# Helix and strand substitutions in a minibinder against a Bacillus recombinase domain protein

A histidine, able both to pack against side chains and to hydrogen bond, sat among the hydrophobic strand residues of this binding site. The target was a Bacillus resolvase/invertase-type recombinase catalytic domain-containing protein, and the sequence used may represent a single domain of it.

Target sequence: MASIIKAELVASGNHIALNQRLQSVIDEYNRQGLRVVIEDSYAESSRRGGNSSASSDLVRHVLVVGYDE

Starting minibinder, 90 residues: SEEEREEEKRLNRLAEAVDKLVAKLKEKVAEPSPEAAEAILRSLRRLQRLLEKAGIASERARKLIEDIRRRYREIGKRAGIEVIITVEIQ

Here is the predicted structure of the unmutated complex.
Amino acid sequence: MASIIKAELVASGNHIALNQRLQSVIDEYNRQGLRVVIEDSYAESSRRGGNSSASSDLVRHVLVVGYDE
Amino acid sequence: SEEEREEEKRLNRLAEAVDKLVAKLKEKVAEPSPEAAEAILRSLRRLQRLLEKAGIASERARKLIEDIRRRYREIGKRAGIEVIITVEIQ
């Protein structure tokens, strides 16, 4: 039923720039009527570390997938 | 410097891994299909992990990233999927 229309891998060592790019991608997918799914590998691994030491990673990579339902 | 030589080795290993990844993806993607779409997603997830492991954050990686972007975009076109890779180097 759902099919993939777009996918974007976003990576940056600058967390502010990363978040800005991610928001822009999400907004564009929403304008196109796509359901947005985000796969952020750092969210998975940070559970092991316990608390919020998010400042240490050099480059963060996030996969954004847009589905046409 | 020693750090520059280590980064060069990481870039070379990344380039080799990407070549294998793209070659395998090309074998699976010729036209739009659910199988092609799934292959592209799996390949992007692997690429995501490879880039994280390589830890590349310098200008020396720019040419490799541009090559990766071009190759995935072309494969995406075969499957009717817009594939974009945005890697910002500091």
């Amino acid at each position: 039923m759902a099919s993939i229309i777009k996918a974007e891998l976003v990576a940056s060592g600058n967390h502010i720039a990363l978040n800005q790019r991610l928001q822009s991608v999400i907004d564009e997918y929403n304008r196109q009527g796509l359901r947005v799914v985000i796969e952020d590998s750092y969210a998975e691994s940070s559970r092991r570390g316990g608390n919020s030491s998010a400042s240490s990673d050099l480059v963060r990579h996030v996969l954004v997938v847009g589905y046409d339902e | 410097s020693e750090e520059e030589r280590e980064e060069e080795k990481r870039l070379n290993r990344l380039a080799e891994a990407v070549d294998k990844l793209v070659a395998k993806l090309k074998e699976k993607v010729a036209e739009p299909s659910p199988e092609a779409a799934e292959a592209i997603l799996r390949s992007l997830r692997r690429l995501q992990r490879l880039l994280e492991k390589a830890g590349i954050a310098s200008e020396r990686a720019r040419k490799l990233i541009e090559d990766i972007r071009r190759r995935y975009r072309e494969i995406g076109k075969r499957a009717g999927i817009e594939v974009i890779i945005t890697v910002e180097i500091q």

All structures and binding effects described here were predicted by computation, not measured in a laboratory.

The starting binder met the target with two elements. Its second helix laid Leu41, Leu44 and Leu47 over the target's Ile4, Val65, Leu63 and Leu9, and gathered Gln48, Leu51 and Glu52 around the histidine, His61. Its C-terminal strand, from Glu82 to Glu88, formed backbone hydrogen bonds with the target strand running from Ile5 to Ala11. Each design was made from the best one so far, the incumbent, and compared with it.

## E52Y

E52Y was predicted to be tolerated, with no clear gain, so the starting design remained the incumbent. In the binder's helix, Glu52 had hydrogen bonded to target Ser41 and rested against His61. Tyrosine kept the histidine contact and traded the hydrogen bond for packing against target Ala43. Binder Leu41 and Leu51 lost touch with target Val65 and His61, respectively, so gains and losses may have cancelled.

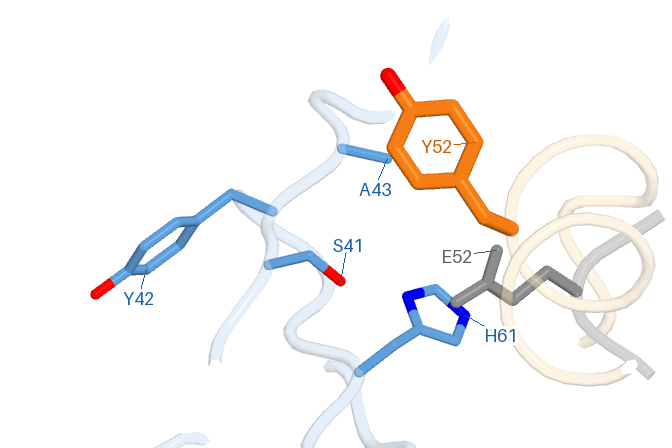
E52Y beside target Ser41, Tyr42, Ala43 and His61, with the old side chain gray, the new one orange and target residues blue. In every panel, a dashed line is a polar contact in that particular model; only those that persist from model to model count as bonds in the text.

## A37Y

Predicted binding was about the same with A37Y, which was not kept. Binder Ala37, earlier in the same helix, only grazed target Ile4, whereas tyrosine lay against both Ser3 and Ile4. There was apparently room for a ring at this edge of the site, but little reward for it.

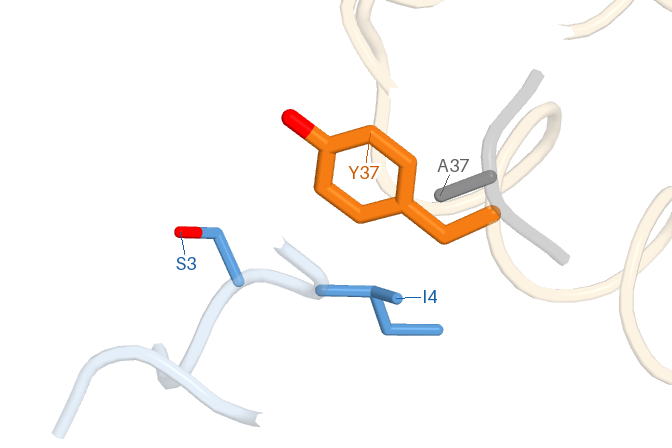
A37Y with target Ser3 and Ile4.

## I81Q

I81Q was predicted to be severely damaging and was set aside. Ile81, in the loop leading into the binder's strand, had packed against target Ile4 and Lys6. The glutamine variant could not be placed reliably on the target. A plausible reading is that a hydrophobic side chain here anchors the end of the strand pairing, a job for which a polar amide is poorly suited.

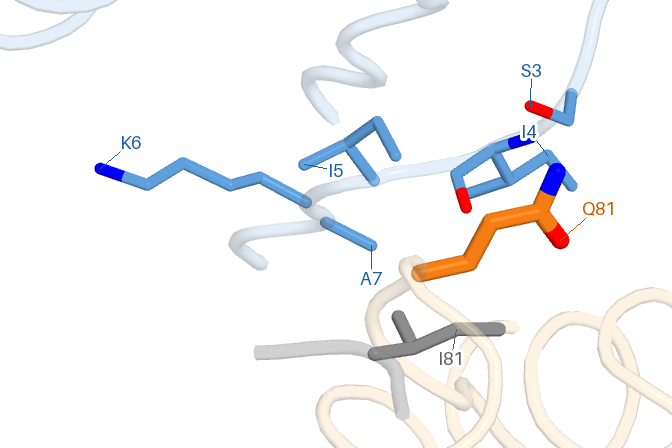
I81Q, with the variant laid onto the earlier design's pose, beside target residues Ser3 through Ala7.

## A37P

A37P was predicted to be harmless, but did not displace the incumbent. Proline made fuller contact with target Ile4 than the binder's alanine had. It often disrupts helices, so its acceptance suggests that this position made few demands on the residue occupying it.

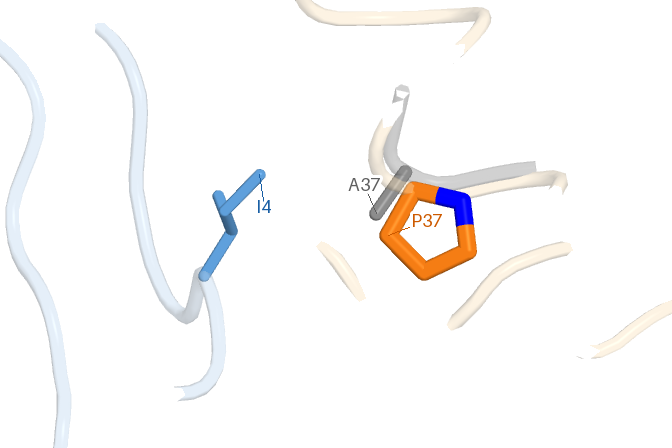
A37P next to target Ile4.

## L41S and L51F

Predicted binding was weaker with L41S and L51F together, and neither was kept. Binder Leu41 had covered target Ile4 and Val65, while serine scarcely reached Ile4. Further along the helix, Phe51 retained the packing against target His61, added Leu9 and made a backbone hydrogen bond to the histidine. Binder Glu52 lost its bond to target Ser41, and binder Ile81 its contact with Lys6. Uncovering the hydrophobic patch was a likely cost, although the two substitutions were not separated.

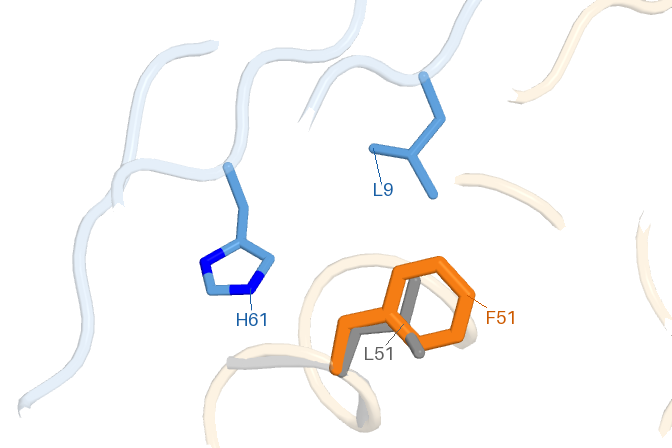
L51F with target Leu9 and His61, the old binder laid onto the new pose.

## E82Y and E88N

The strand substitutions E82Y and E88N were predicted to be harmful as a pair and were dropped. Both positions kept their backbone hydrogen bonds, and they still packed against target Lys6 and Ser12, respectively. What disappeared was the salt bridge from binder Glu82 to Lys6, which neutral tyrosine cannot form. That loss may explain the result, but a contribution from removing the charge at position 88 could not be excluded.

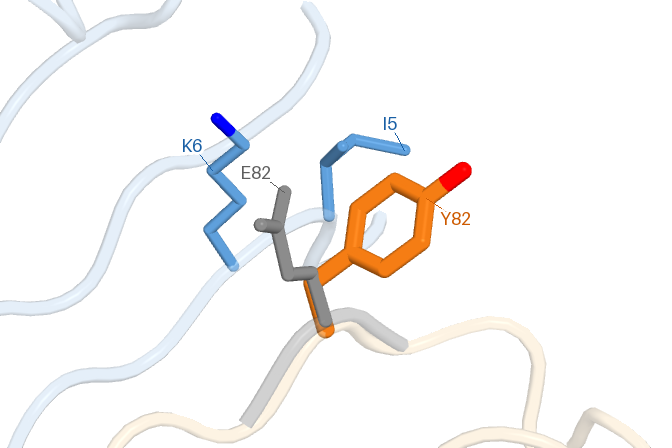
E82Y alongside target Ile5 and Lys6.

## L41A and I85V

Combining L41A with I85V was predicted to be damaging, and the incumbent stood. Binder Ala41 only brushed target Ile4 and Leu63, while Val85 in the strand sat more closely against target Leu9 than isoleucine had. Elsewhere, binder Gly55 gained a backbone bond to target Ser46, binder Thr86 exchanged its bond to Glu8 for packing against Val10, and binder Leu51 left His61. Amid these shifts, the shortened side chain at position 41 was again a reasonable, unproven suspect.

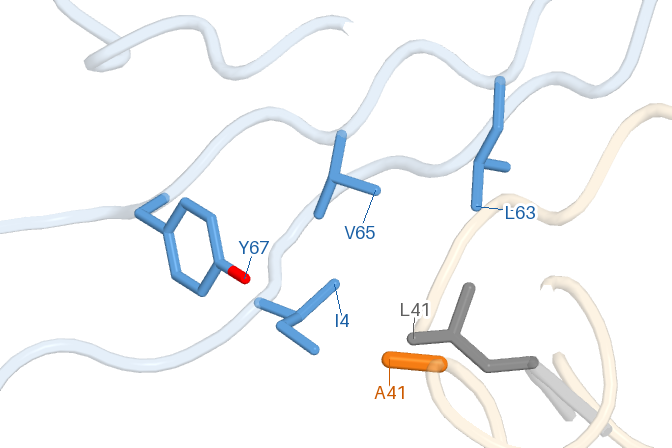
L41A facing target Ile4, Leu63, Val65 and Tyr67.

## E52A

E52A was predicted to be advantageous, and this design became the incumbent. Alanine still touched target His61 but gave up the glutamate's hydrogen bond to Ser41, and binder Leu51 lost its contact with the histidine. These losses do not explain an improvement. Alanine's strong preference for helices may have helped, which would also fit the lack of benefit from tyrosine here.

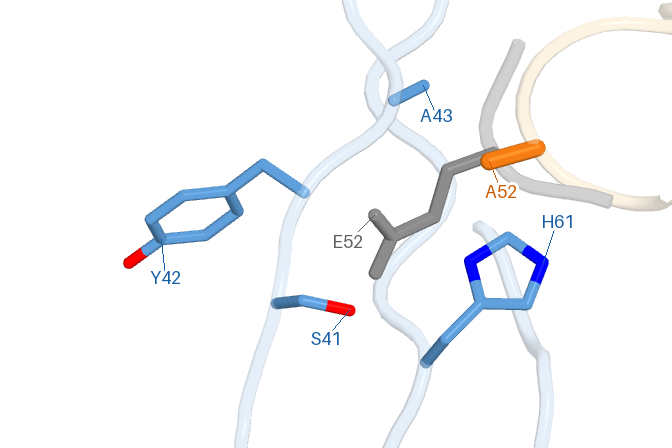
E52A near target Ser41, Tyr42, Ala43 and His61.

## L41M

L41M was predicted to be tolerated and was not carried forward. The incumbent's Leu41 contacted target Ile4, and methionine extended this to Leu63 and Val65, while binder Ala37 lost its packing against Ile4. A flexible hydrophobic side chain of similar size appeared to serve as well as leucine.

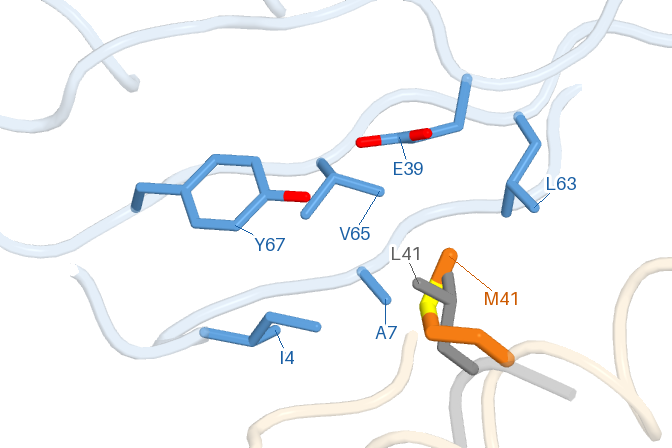
L41M among target Ile4, Leu63, Val65 and their neighbors.

## A37M and L44R

Predicted binding was far weaker with A37M and L44R, and both were discarded. Binder Ala37 and Leu44 had rested against target Ile4 and Leu63, respectively, but the variant gave no trustworthy arrangement of the complex. Position 37 had already accepted very different residues, so suspicion fell mainly on arginine, whose charge would be costly to bury against a leucine. L44R was not examined alone.

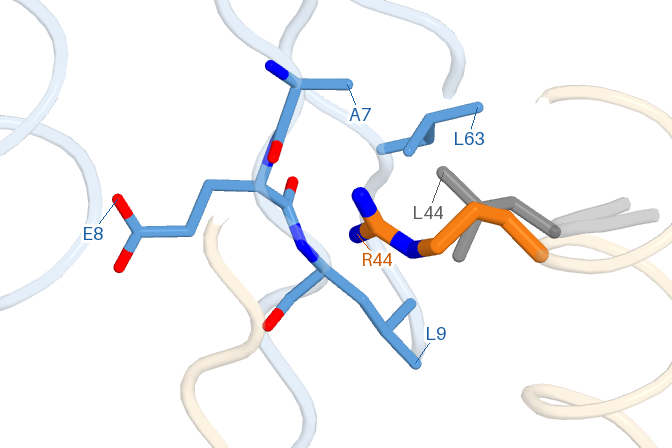
L44R with target Ala7, Glu8, Leu9 and Leu63.

## Q48H

Q48H was predicted to be harmful and was not retained. In the incumbent's helix, Gln48 packed against target Leu9 and His61 and hydrogen bonded to Ser41 and the His61 backbone. Histidine lost the Ser41 bond but added packing and hydrogen bonds with target Asp40 and Val62, and binder Arg49 gained a salt bridge to Asp40. The richer contacts did not account for the outcome, though a rigid ring may have been harder to accommodate than glutamine.

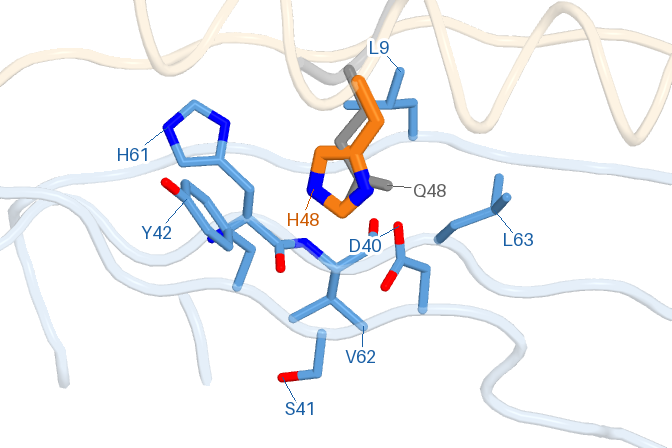
Q48H surrounded by target Leu9, Asp40, Ser41, His61 and Val62.

## R45K

Predicted binding was stronger with R45K, which joined E52A in the incumbent. Lysine preserved the salt bridge from the binder's helix to target Glu39 and also packed against Glu39 and Leu63. Binder Leu41 gained contact with Glu39, while binder Arg49 paired with target Asp40 and lay against Tyr42. The slimmer lysine may have suited this border between acidic and hydrophobic surfaces, offering its charge to one and its hydrocarbon stem to the other.

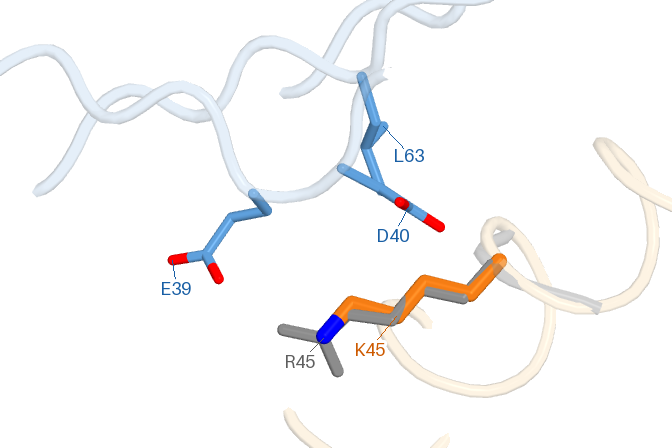
R45K beside target Glu39, Asp40 and Leu63.

## A37S and Q48S

Together, A37S and Q48S were predicted to be helpful, and both were carried forward. Binder Ser37 touched target Ile4 as alanine had. Gln48 had by now been contacting target Leu9, Asp40, Tyr42 and His61, whereas serine made only a Leu9 contact and a hydrogen bond to His61. Binder Ala52 also lost its packing against the histidine. A small polar residue at position 48 may have let the helix settle more comfortably, but neither serine could be credited individually.

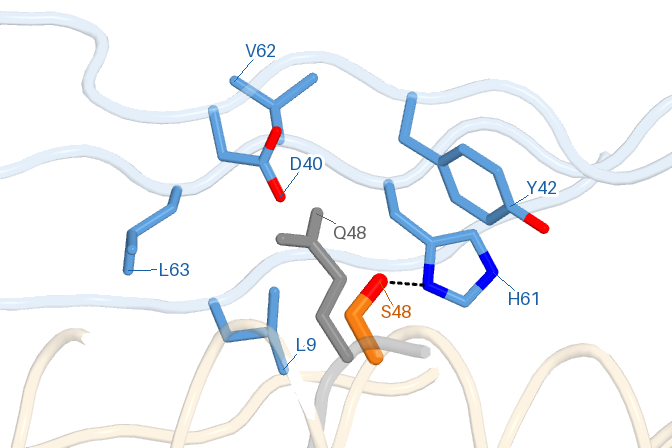
Q48S with target Leu9, Asp40, Tyr42 and His61.

## S48Y and T86N

S48Y with T86N was predicted to be very damaging, leaving the incumbent in place. Binder Tyr48 spread across target Leu9, Asp40, Tyr42 and His61, hydrogen bonding to Asp40 instead of the histidine. In the strand, Asn86 preserved threonine's contacts and added packing against target Glu8, and binder Glu88 gained a salt bridge to target Arg21. The contacts alone did not explain so large a decline. A poor fit for rings at position 48 would agree with Q48H, though asparagine also favors strands less than threonine does.

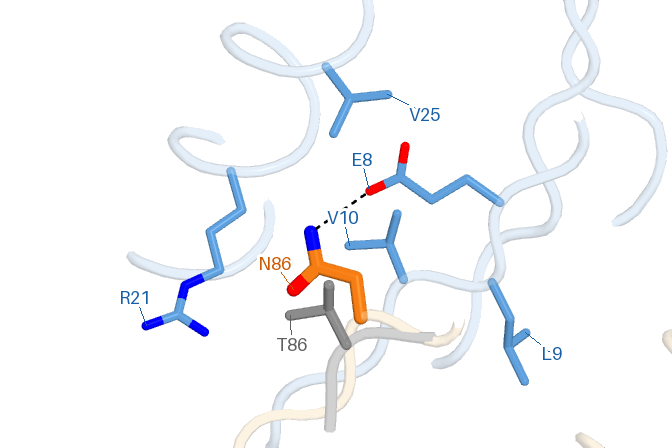
T86N near target Glu8, Leu9, Val10 and Arg21.

## G55A and E82D

G55A and E82D were jointly predicted to be harmless, and the incumbent was unchanged. In a binder loop, Ala55 leaned on target Arg47, which glycine had hardly reached. Asp82 kept the backbone pairing and the salt bridge to target Lys6, losing both the packing against that lysine and a close approach to the like-charged target Glu28. This was consistent with charge mattering more than length at position 82.

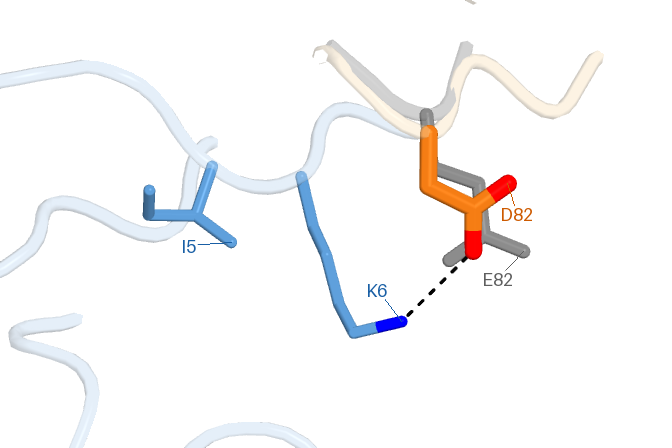
E82D alongside target Ile5 and Lys6.

## I84P and V87I

Predicted binding was weaker with I84P and V87I, so neither was adopted. Binder Ile84 had formed backbone hydrogen bonds with target Ala7 and Leu9. Proline, which has no amide hydrogen to donate, lost the Ala7 bond while keeping the other and the packing against Glu8. Binder Thr86 also lost its bond to target Glu8. Ile87 made fuller contact with target Ala11 than valine had, so interrupted strand pairing seemed the likelier cause.

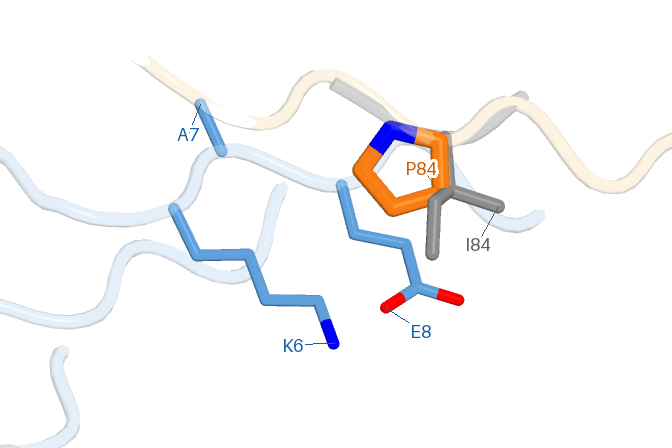
I84P opposite target Lys6, Ala7 and Glu8.

## L41F

L41F was predicted to be highly damaging and was rejected. Where the binder's leucine had contacted target Ile4, phenylalanine lay against Glu39, Leu63 and Val65. Binder Lys45 lost its packing against target Asp40 and Leu63, and binder Arg49 its salt bridge to Asp40, although Ala52 regained contact with target His61. The ring probably intruded on space used by Lys45 and disturbed the helix's fit.

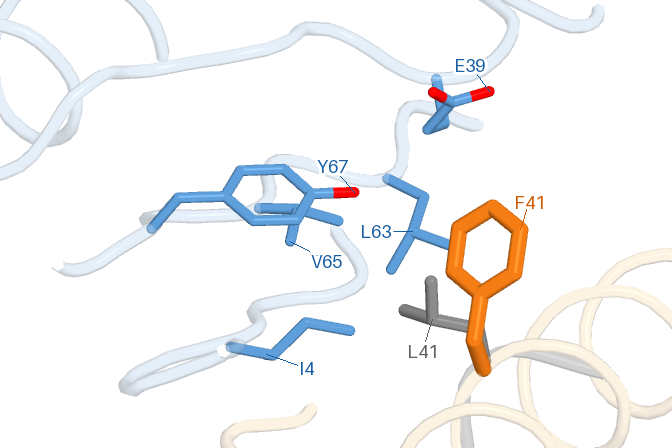
L41F among target Ile4, Glu39, Leu63, Val65 and Tyr67.

## The design with A37S, R45K, Q48S and E52A

The best design overall carried A37S, R45K, Q48S and E52A. Its predicted binding was much stronger than that of the start, and its interface was modelled with confidence.

Final sequence: SEEEREEEKRLNRLAEAVDKLVAKLKEKVAEPSPEASEAILRSLKRLSRLLAKAGIASERARKLIEDIRRRYREIGKRAGIEVIITVEIQ

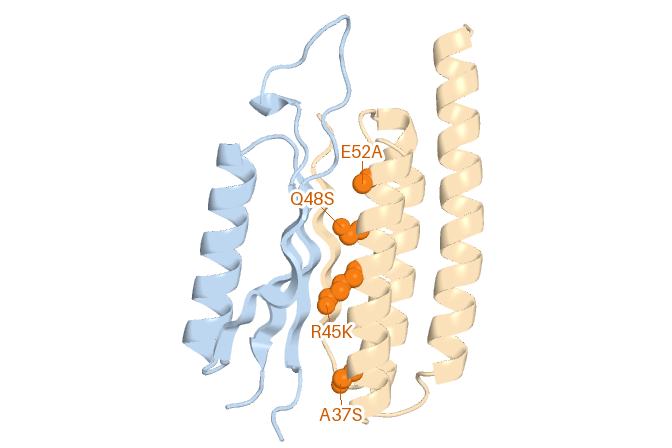
The whole final complex, with the target pale blue, the binder pale orange and side chains that differ from the start as orange spheres.

The predictions favored a binder that paired an uninterrupted strand with target Ile5 to Ala11, through the backbone of binder positions 82, 84, 86 and 88. They supported a hydrophobic residue at 81, against target Ile4 and Lys6, and probably an acidic one at 82 to meet the lysine. Glutamine at 81 was strongly disfavored, and proline within the pairing looked best avoided.

On the binder's helix, the predictions favored leucine or methionine at 41, with leucines retained at 44 and 47 over target Leu63 and Leu9. Lysine at 45, accompanied by Arg49, suited the target's acidic Glu39 and Asp40. Small residues did best toward target His61, with serine at 48 and alanine at 52, while position 37 was permissive. Phenylalanine at 41 and histidine at 48 were each disfavored alone, and paired substitutions also cautioned against a small residue at 41, a charge at 44 and tyrosine at 48. Extra contacts from bulkier side chains were a poor guide to stronger predicted binding.